The binder in this lecture, a nanobody, covers a patch on a SpoIIAA-like protein from Pontibacter: one face of a helix, a neighbouring strand and the short loop that follows that strand. The patch mixes aromatic rings with polar and charged side chains.

The target sequence is: MLLNSLEFIKVFETDYLTLRYSAKEKLIWNEWRGDIPSPQLREAMLYASNFILEQNIELILADFTCMCAPTMQDQVWIAKHTAELLQHSRLRRVANLLAQDIFRQRAIENIYEKASQTPMPCETRDFVSEEDALIWLLSD

The starting nanobody is: QVQLVESGGALVQPGGSLRLSCAASGFDSSFGLLRWYRQAPGKEREWVAGMIVSNGQTSYEDSVKGRFTISRDDARNTVYLQMNSLKPEDTAVYYCNVVGAREYWGQGTQVTVSS

A model of the two together, with the target as the first chain:
């Protein structure tokens, strides 16, 4: 498996988030899990964002396949505050790994929502395949 | 190897103040997360406050914001929770929590707010 060929160090682990880091690739791999209460979710998103800034991370594999969808209020809050932090980062690519039903819903919504995003230094794409996400993240 | 020992829990009247301490030994991460949780009888453990080690950024659960302050003393390897304007609903066992590559918990200290 492509993911197994990368050398990751686990940096952070709770019941709802595991964050792994590949220093060689400047890549983090975040596995999110469960129905995370709003304060803990916001704290963890800010923590991850600060790690991205401080470690000069360029690539993110964000695995949301086992996470319950956050409330709309949390989604808006997270999008705003992470963008404010990460606009000054070295981030180039973000791959969001989603469950199939969530992937379809976001594709429909993204057609209507693109005009209102805070500028980011990176390209973001949604995937259902971990392998496809990694191929894209690691491509030149 | 990481050991967390909380202290400072007591019985106080509504409106009172307490400072909880968490002596952390063996924790040596420049990038981690320091937290306080609490658990009232019959309820699930809930997050109260957190601090990012690398930059000191803090966050608080809405019901304690403005009343509680998380802080640390690096020289003493100690995490604090200053609790002001205490209410009966703050009654709980308070746990120190530290997260790096692994998550560590203290044994807890009892805070009781009652007239």
């Amino acid at each position: 498996m492509l993911l197994n060929s990368l050398e990751f160090i686990k940096v952070f682990e709770t019941d709802y988030l595991t964050l792994r880091y590949s220093a060689k690739e400047k890549l983090i791999w975040n596995e999110w899990r469960g129905d995370i209460p709003s304060p803990q979710l916001r704290e963890a998103m800010l923590y991850a964002s600060n790690f991205i800034l401080e470690q000069n991370i360029e690539l993110i594999l964000a695995d949301f396949t086992c996470m319950c969808a956050p409330t709309m209020q949390d989604q808006v809050w997270i999008a705003k505050h992470t963008a404010e932090l990460l606009q000054h980062s070295r981030l180039r690519r973000v791959a969001n790994l989603l469950a199939q039903d969530i992937f379809r819903q976001r594709a429909i919504e993204n057609i209507y929502e693109k005009a209102s995003q805070t500028p980011m230094p990176c390209e973001t794409r949604d995937f259902v395949s971990e392998e496809d996400a990694l191929i894209w993240l690691l491509s030149d | 190897q990481v050991q967390l020992v909380e202290s400072g829990g007591a019985l106080v009247q509504p409106g009172g103040s307490l400072r909880l301490s968490c002596a952390a030994s063996g924790f040596d991460s420049s990038f981690g997360l320091l937290r306080w949780y609490r658990q009232a009888p019959g309820k699930e453990r809930e997050w109260v406050a957190g601090m990012i080690v690398s930059n000191g950024q803090t966050s608080y659960e809405d019901s304690v914001k403005g009343r509680f302050t998380i802080s640390r003393d690096d020289a003493r390897n100690t995490v604090y929770l200053q609790m002001n304007s205490l209410k009966p609903e703050d009654t709980a066992v308070y746990y120190c929590n530290v997260v790096g590559a692994r998550e560590y918990w203290g044994q807890g200290t009892q805070v009781t707010v009652s007239s």

Residues are numbered sequentially along each chain, not by an antibody scheme. The target's strand runs from K10 to T14, its loop holds D15 and Y16, and the covered part of the helix spans P39 to E54. Every structure and binding outcome here is computed, and none is measured. Each round makes substitutions in the reference, the best design so far, which at first is the starting nanobody.

Round 1. How would R35K/A101N change the binder's engagement with the target?

Result: It greatly weakens predicted engagement. The binder's R35, in CDR1, forms a salt bridge with target E43 and a hydrogen bond to target Y16, while A101 in CDR3 only grazes the strand. The variant has no reliable pose. Lysine keeps the charge but lacks arginine's forked hydrogen-bonding tip, which may matter, although either substitution could be responsible.

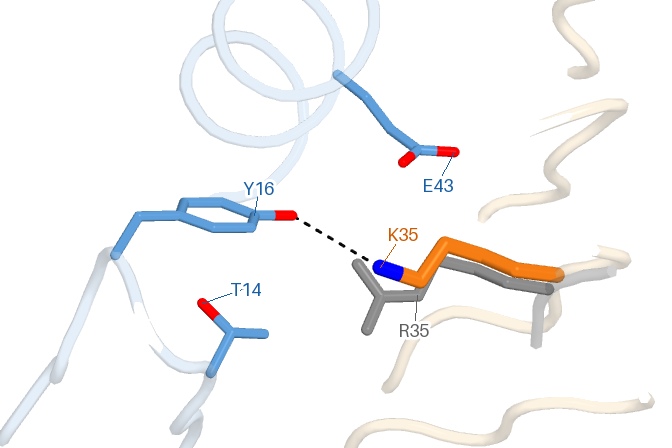
R35K near target T14, Y16 and E43, with the old side chain gray, the new one orange and target residues blue. Only one of the repeated predictions is pictured each time, with dashes for its possible hydrogen bonds; the text follows the consensus of the predictions, so the two can differ.

Round 2. True or false: the R35M variant binds the target less tightly than the reference does.

Result: True, it is predicted to bind far less tightly, and no convincing complex emerges. This time position 35 changes alone. Methionine is long and flexible but cannot form a salt bridge or donate a side-chain hydrogen bond, so we can infer that arginine's links to target E43 and Y16 help anchor the binder.

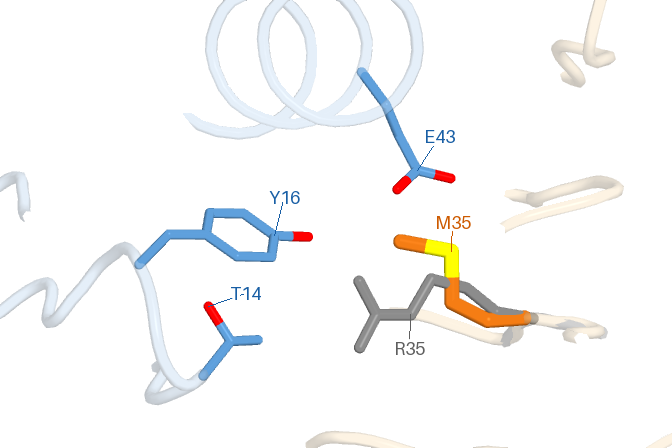
R35M laid onto the reference pose, with target T14, Y16 and E43.

Round 3. Could you say whether, after L33E/R102P, the binder attaches better than before?

Result: No, it is expected to attach much less well, with no dependable placement. The binder's L33 lies against target F12 and E43, whereas R102 hardly reaches target E13. Glutamate would put a negative charge beside an aromatic ring and another acid, and proline would constrain the CDR3 backbone. Either could do harm.

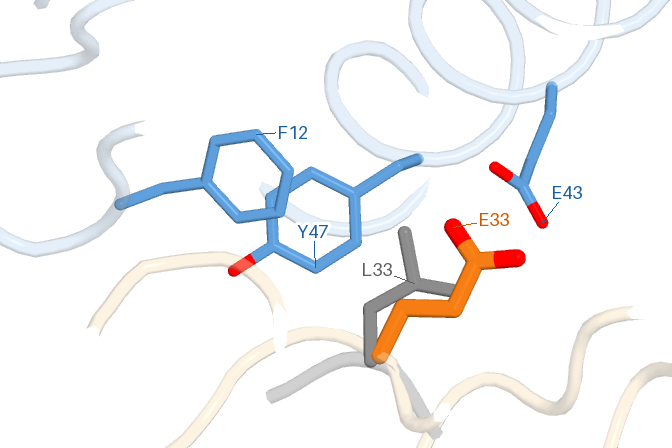
L33E laid onto the reference pose, with target F12, E43 and Y47.

Round 4. Suppose N55F were present. Would this become a poorer binder?

Result: Yes, a poorer one by prediction, though it still docks. The binder's N55, in CDR2, hydrogen-bonds to target N50; phenylalanine can only rest against it. Elsewhere, binder I52 gains contact with target L46, F31 loses target F51, and framework residue W47 loses its hydrogen bond and packing with target E43. Amid these shifts, the likely lesson is that N50 prefers a polar partner here.

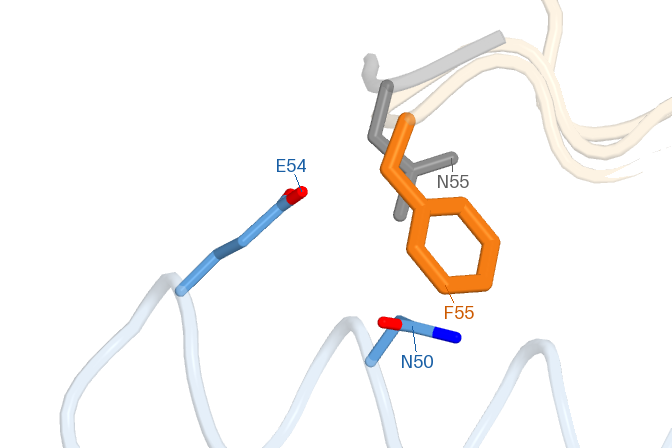
N55F with target N50 and E54.

Round 5. Is this binder improved by G32L?

Result: It appears not; predicted binding worsens sharply, and the pose becomes uncertain. The binder's G32, in CDR1, just brushes target Y47, so there is little contact to lose. Leucine may crowd that ring, or the loop may need a backbone shape that glycine adopts more easily.

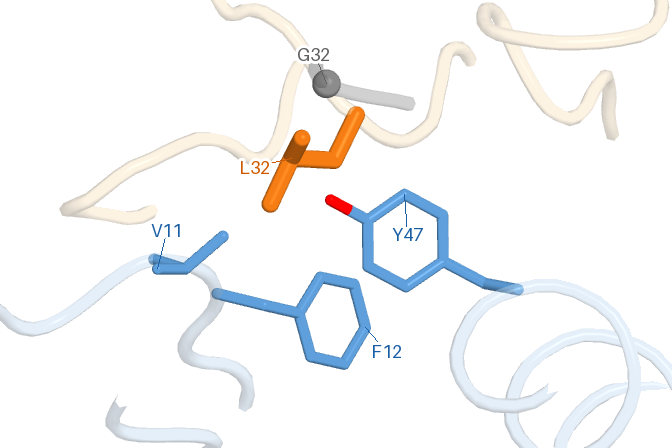
G32L with target V11, F12 and Y47.

Round 6. Is the G50H variant a stronger binder than the reference?

Result: No, it is computed to be far weaker, with no trustworthy pose. The binder's G50, in CDR2, makes only glancing contact with target E43. Histidine could in principle hydrogen-bond to that acid, but there may be no room for a ring where binder R35 and W47 already converge on it.

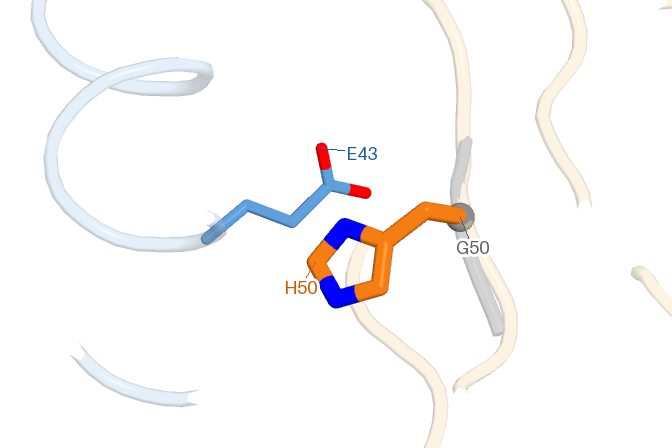
G50H laid onto the reference pose, with target E43.

Round 7. How would L33M/I52R change engagement with the target?

Result: Modelled engagement falls steeply, and the binder finds no settled position. In the reference, L33 meets target F12 and E43, and I52 in CDR2 leans on target Y47. Methionine stays hydrophobic but changes shape, while arginine brings a charge to a nonpolar contact. Arginine is the more drastic change, but we cannot separate their effects.

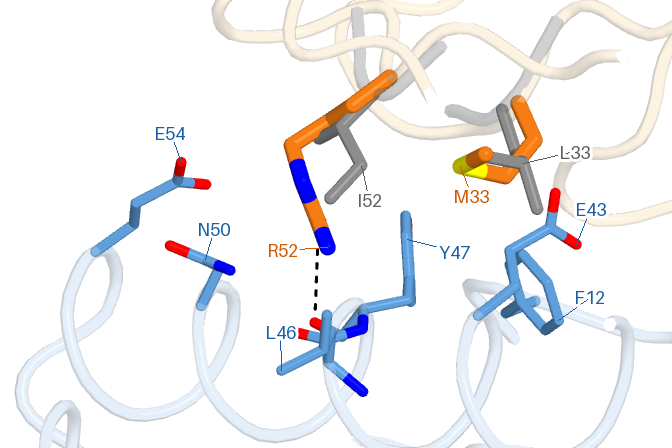
L33M/I52R with target F12, E43, L46, Y47, N50 and E54.

Round 8. True or false: the F31V/G50Y variant binds less tightly than the reference.

Result: True, far less tightly in the prediction, which yields no credible complex. The binder's F31, in CDR1, sits against target F51 and E54, and valine would shorten that reach. Tyrosine again puts a ring at position 50, near target E43. Since G50H is so damaging alone, crowding there could suffice, and we learn little about position 31.

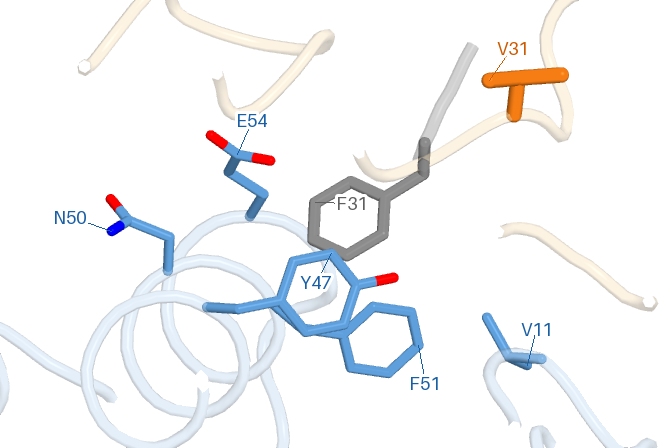
F31V laid onto the reference pose, with target Y47, F51 and E54 among its neighbours.

Round 9. Would you say that after I52E/S54P the binder attaches better?

Result: No, its predicted attachment is much poorer, and its placement is unresolved. Glutamate replaces the hydrophobic contact between binder I52 and target Y47 with a charge, on a helix that is already acidic. Proline removes the hydroxyl from binder S54, which hydrogen-bonds to target E54, and stiffens CDR2. Both are plausible causes.

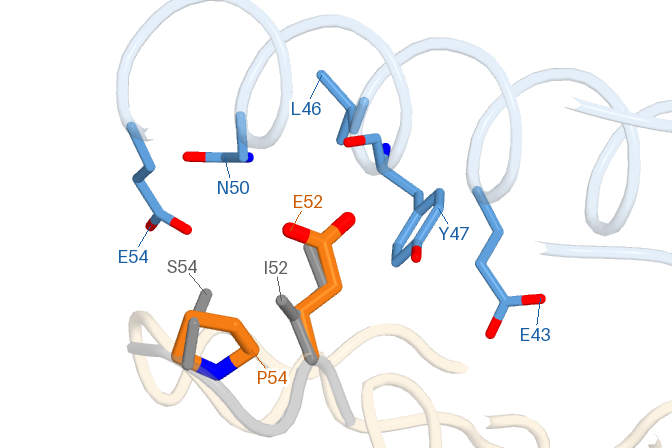
I52E/S54P laid onto the reference pose, with target E43, L46, Y47, N50 and E54.

Round 10. Suppose I52R/E103N were present. Would this become a poorer binder?

Result: Yes, a far poorer one is predicted, without a reliable pose. The binder's E103, in CDR3, touches target T14 but lies near the like charge of D15, so a neutral asparagine looks reasonable. Any benefit could be masked by arginine facing target Y47. Charge at position 52 keeps accompanying large losses, though always alongside another substitution.

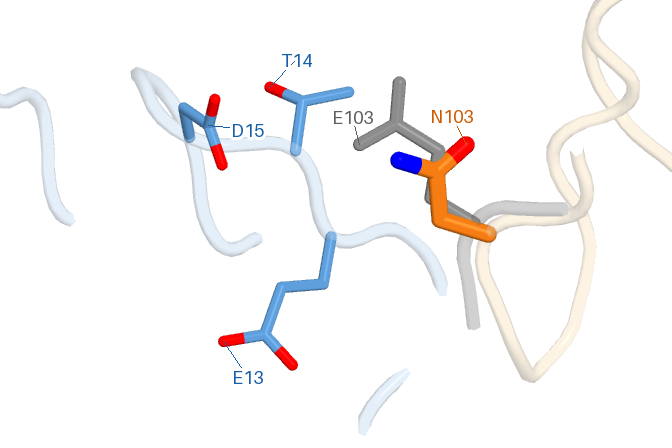
E103N laid onto the reference pose, with target E13, T14 and D15.

Round 11. Is this binder improved by F31I/L34M?

Result: It appears so; predicted binding improves, and this variant becomes the reference. Binder I31 gives up phenylalanine's contacts with target F51 and E54, and position 34 has no lasting target contact before or after. Binder I52 gains target L46, while W47 loses its hold on target E43. Those two shifts also accompany the decline in round 4, so the contacts do not explain the gain, and neither substitution can claim it alone.

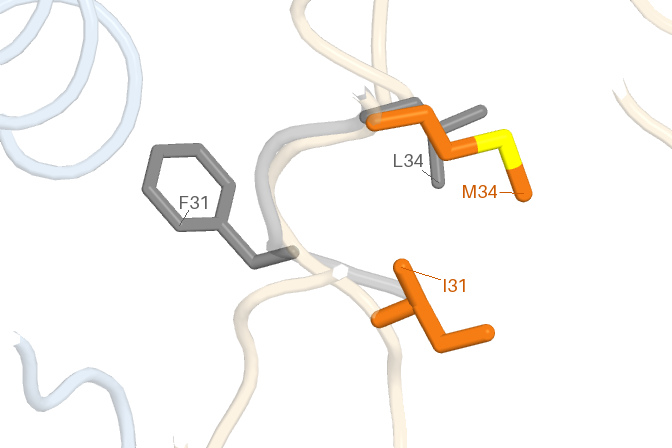
F31I/L34M with the old binder laid onto the new pose and no target residue close enough to draw.

Round 12. Is the L33T/V99T variant a stronger binder than the reference?

Result: No, the prediction is far weaker and offers no firm pose. The binder's L33 now touches target F12, E43 and Y47, and V99 in CDR3 touches F12 and T14. Both threonines introduce hydroxyls beside the F12 ring, and the one at 33 also shortens the side chain. Together they probably spoil a shared hydrophobic contact.

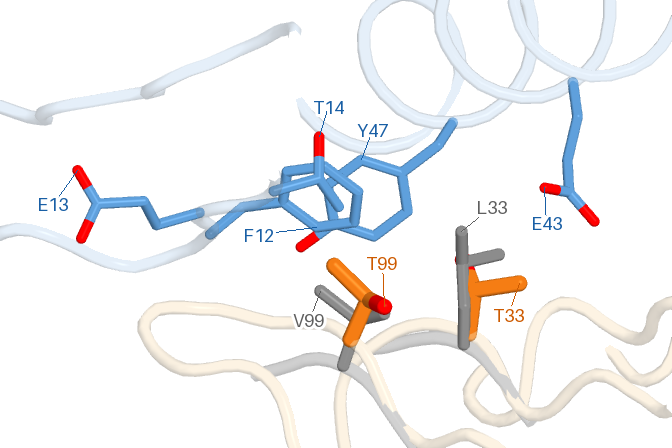
L33T/V99T laid onto the reference pose, with target F12, T14, E43 and Y47 among the neighbours.

Round 13. How would G100V change engagement with the target?

Result: It weakens computed engagement severely, leaving the docking in doubt. The backbone of binder G100 hydrogen-bonds to the backbone of target E13. Valine has the same backbone groups, but its branched side chain may prevent the close approach or the loop shape that this bond requires.

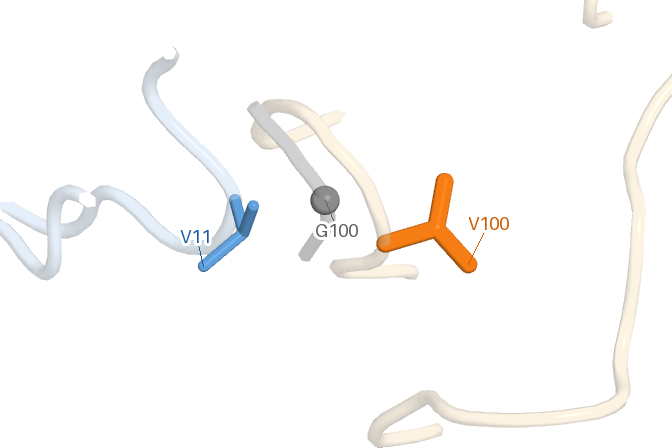
G100V with target V11.

Round 14. True or false: the I52F variant binds less tightly than the reference.

Result: False; it is predicted to bind more tightly, and it becomes the reference. Binder I52 contacts target L46 and Y47, and phenylalanine keeps both while adding E43 and N50. Binder W47 regains its hydrogen bond to E43, although L33 loses touch with Y47. A broad, uncharged ring seems to cover this helix face better, consistent with the poor showing of the charged variants.

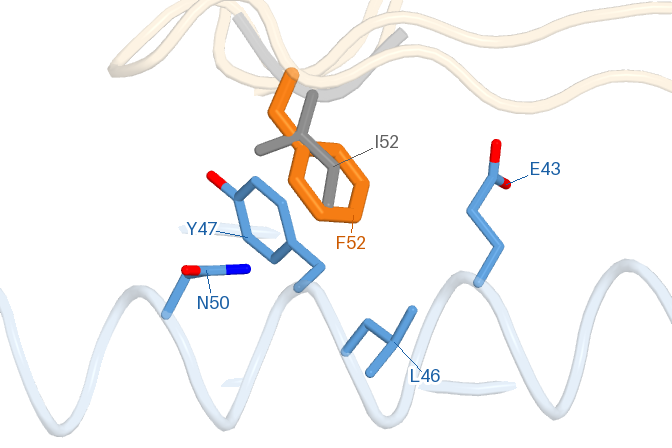
I52F with target E43, L46, Y47 and N50.

Round 15. Can you say whether R35K/G100K makes the binder attach better?

Result: No, it should attach far less well, according to a prediction that finds no convincing pose. One lysine replaces the arginine that links target E43 and Y16; the other adds bulk where the binder's backbone meets target E13. Both positions have proved sensitive alone, and positive charge near these acids does not appear to be enough.

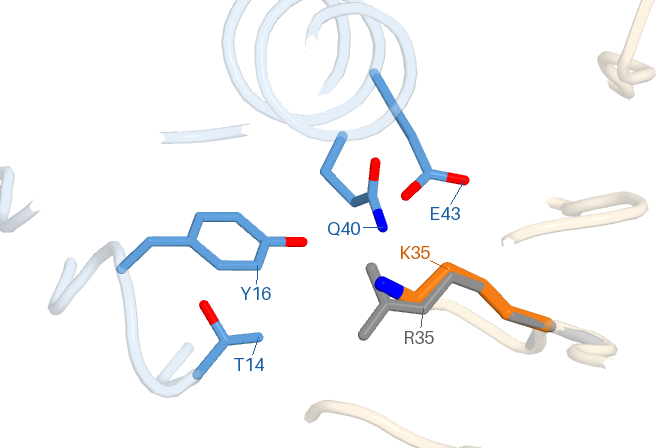
R35K laid onto the reference pose, with target T14, Y16, Q40 and E43.

Round 16. Suppose A101R were present. Would this become a poorer binder?

Result: Yes, a much poorer one in the model, with no secure placement. The binder's A101 now nestles against target K10, where arginine would add both bulk and a like charge. The earlier loss involving A101N also fits a preference for a small side chain, though R35K clouds that comparison.

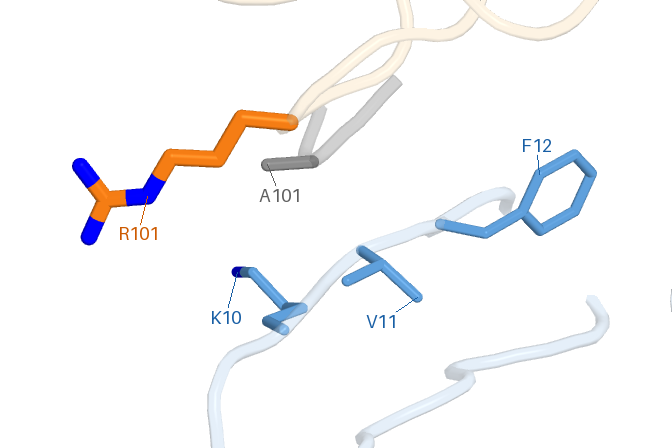
A101R laid onto the reference pose, with target K10, V11 and F12.

Round 17. Is this binder improved by S59H?

Result: It appears so; predicted binding strengthens, and the substitution is kept. The binder's S59, in CDR2, only skims target E43, and histidine skims both E43 and L46. The larger side chain may fill a little space at the interface's edge, but such faint contacts do not establish the reason.

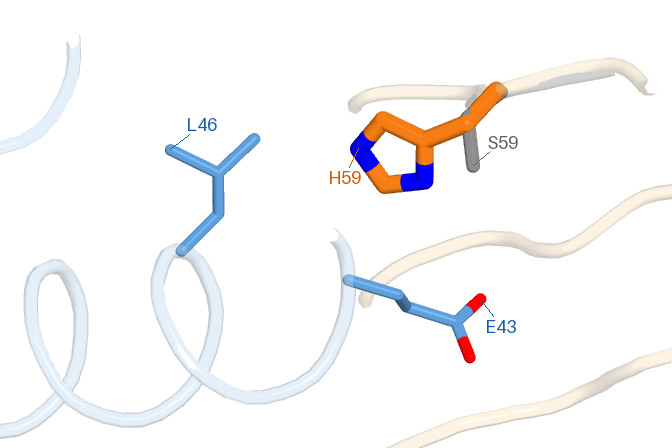
S59H with target E43 and L46.

The best design carries F31I/L34M/I52F/S59H. Its modelled interface is confident, and its predicted binding is far better than that of the starting nanobody.

Its sequence is: QVQLVESGGALVQPGGSLRLSCAASGFDSSIGLMRWYRQAPGKEREWVAGMFVSNGQTHYEDSVKGRFTISRDDARNTVYLQMNSLKPEDTAVYYCNVVGAREYWGQGTQVTVSS

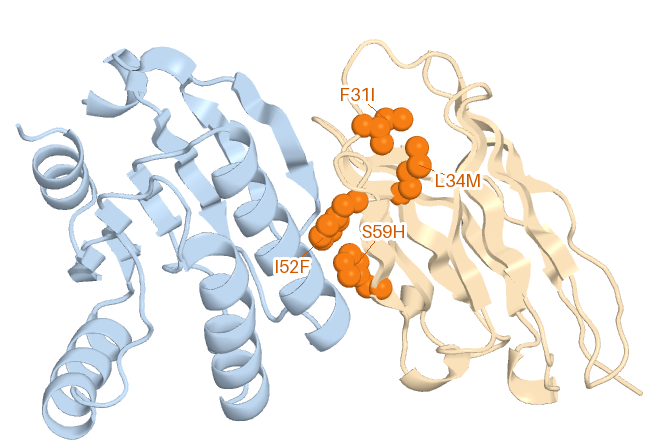
The whole final complex, with the target pale blue, the binder pale orange and the side chains that differ from the start as orange spheres.

So what does this target want from a binder? The predictions favor arginine at binder position 35, joining target E43 and Y16, with framework W47 resting on P39 and also hydrogen-bonding to E43. They favor hydrophobic L33 and V99 around target F12, and an aromatic ring at 52 across E43, L46 and Y47. Farther along the helix, binder S54 and N55 supply polar partners for target E54 and N50. On the strand, they favor glycine at 100 for the backbone bond to E13 and a small residue at 101 beside K10. Histidine at 59 and the I31/M34 pair are favored too, for less clear reasons.

The predictions argue against enlarging the binder's glycines at 32, 50 and 100, replacing R35, trading the hydrogen bond at 55 for bulk, or placing arginine opposite target K10. More tentatively, since the evidence comes from paired substitutions, they argue against charged or polar side chains at binder positions 33, 52 and 99.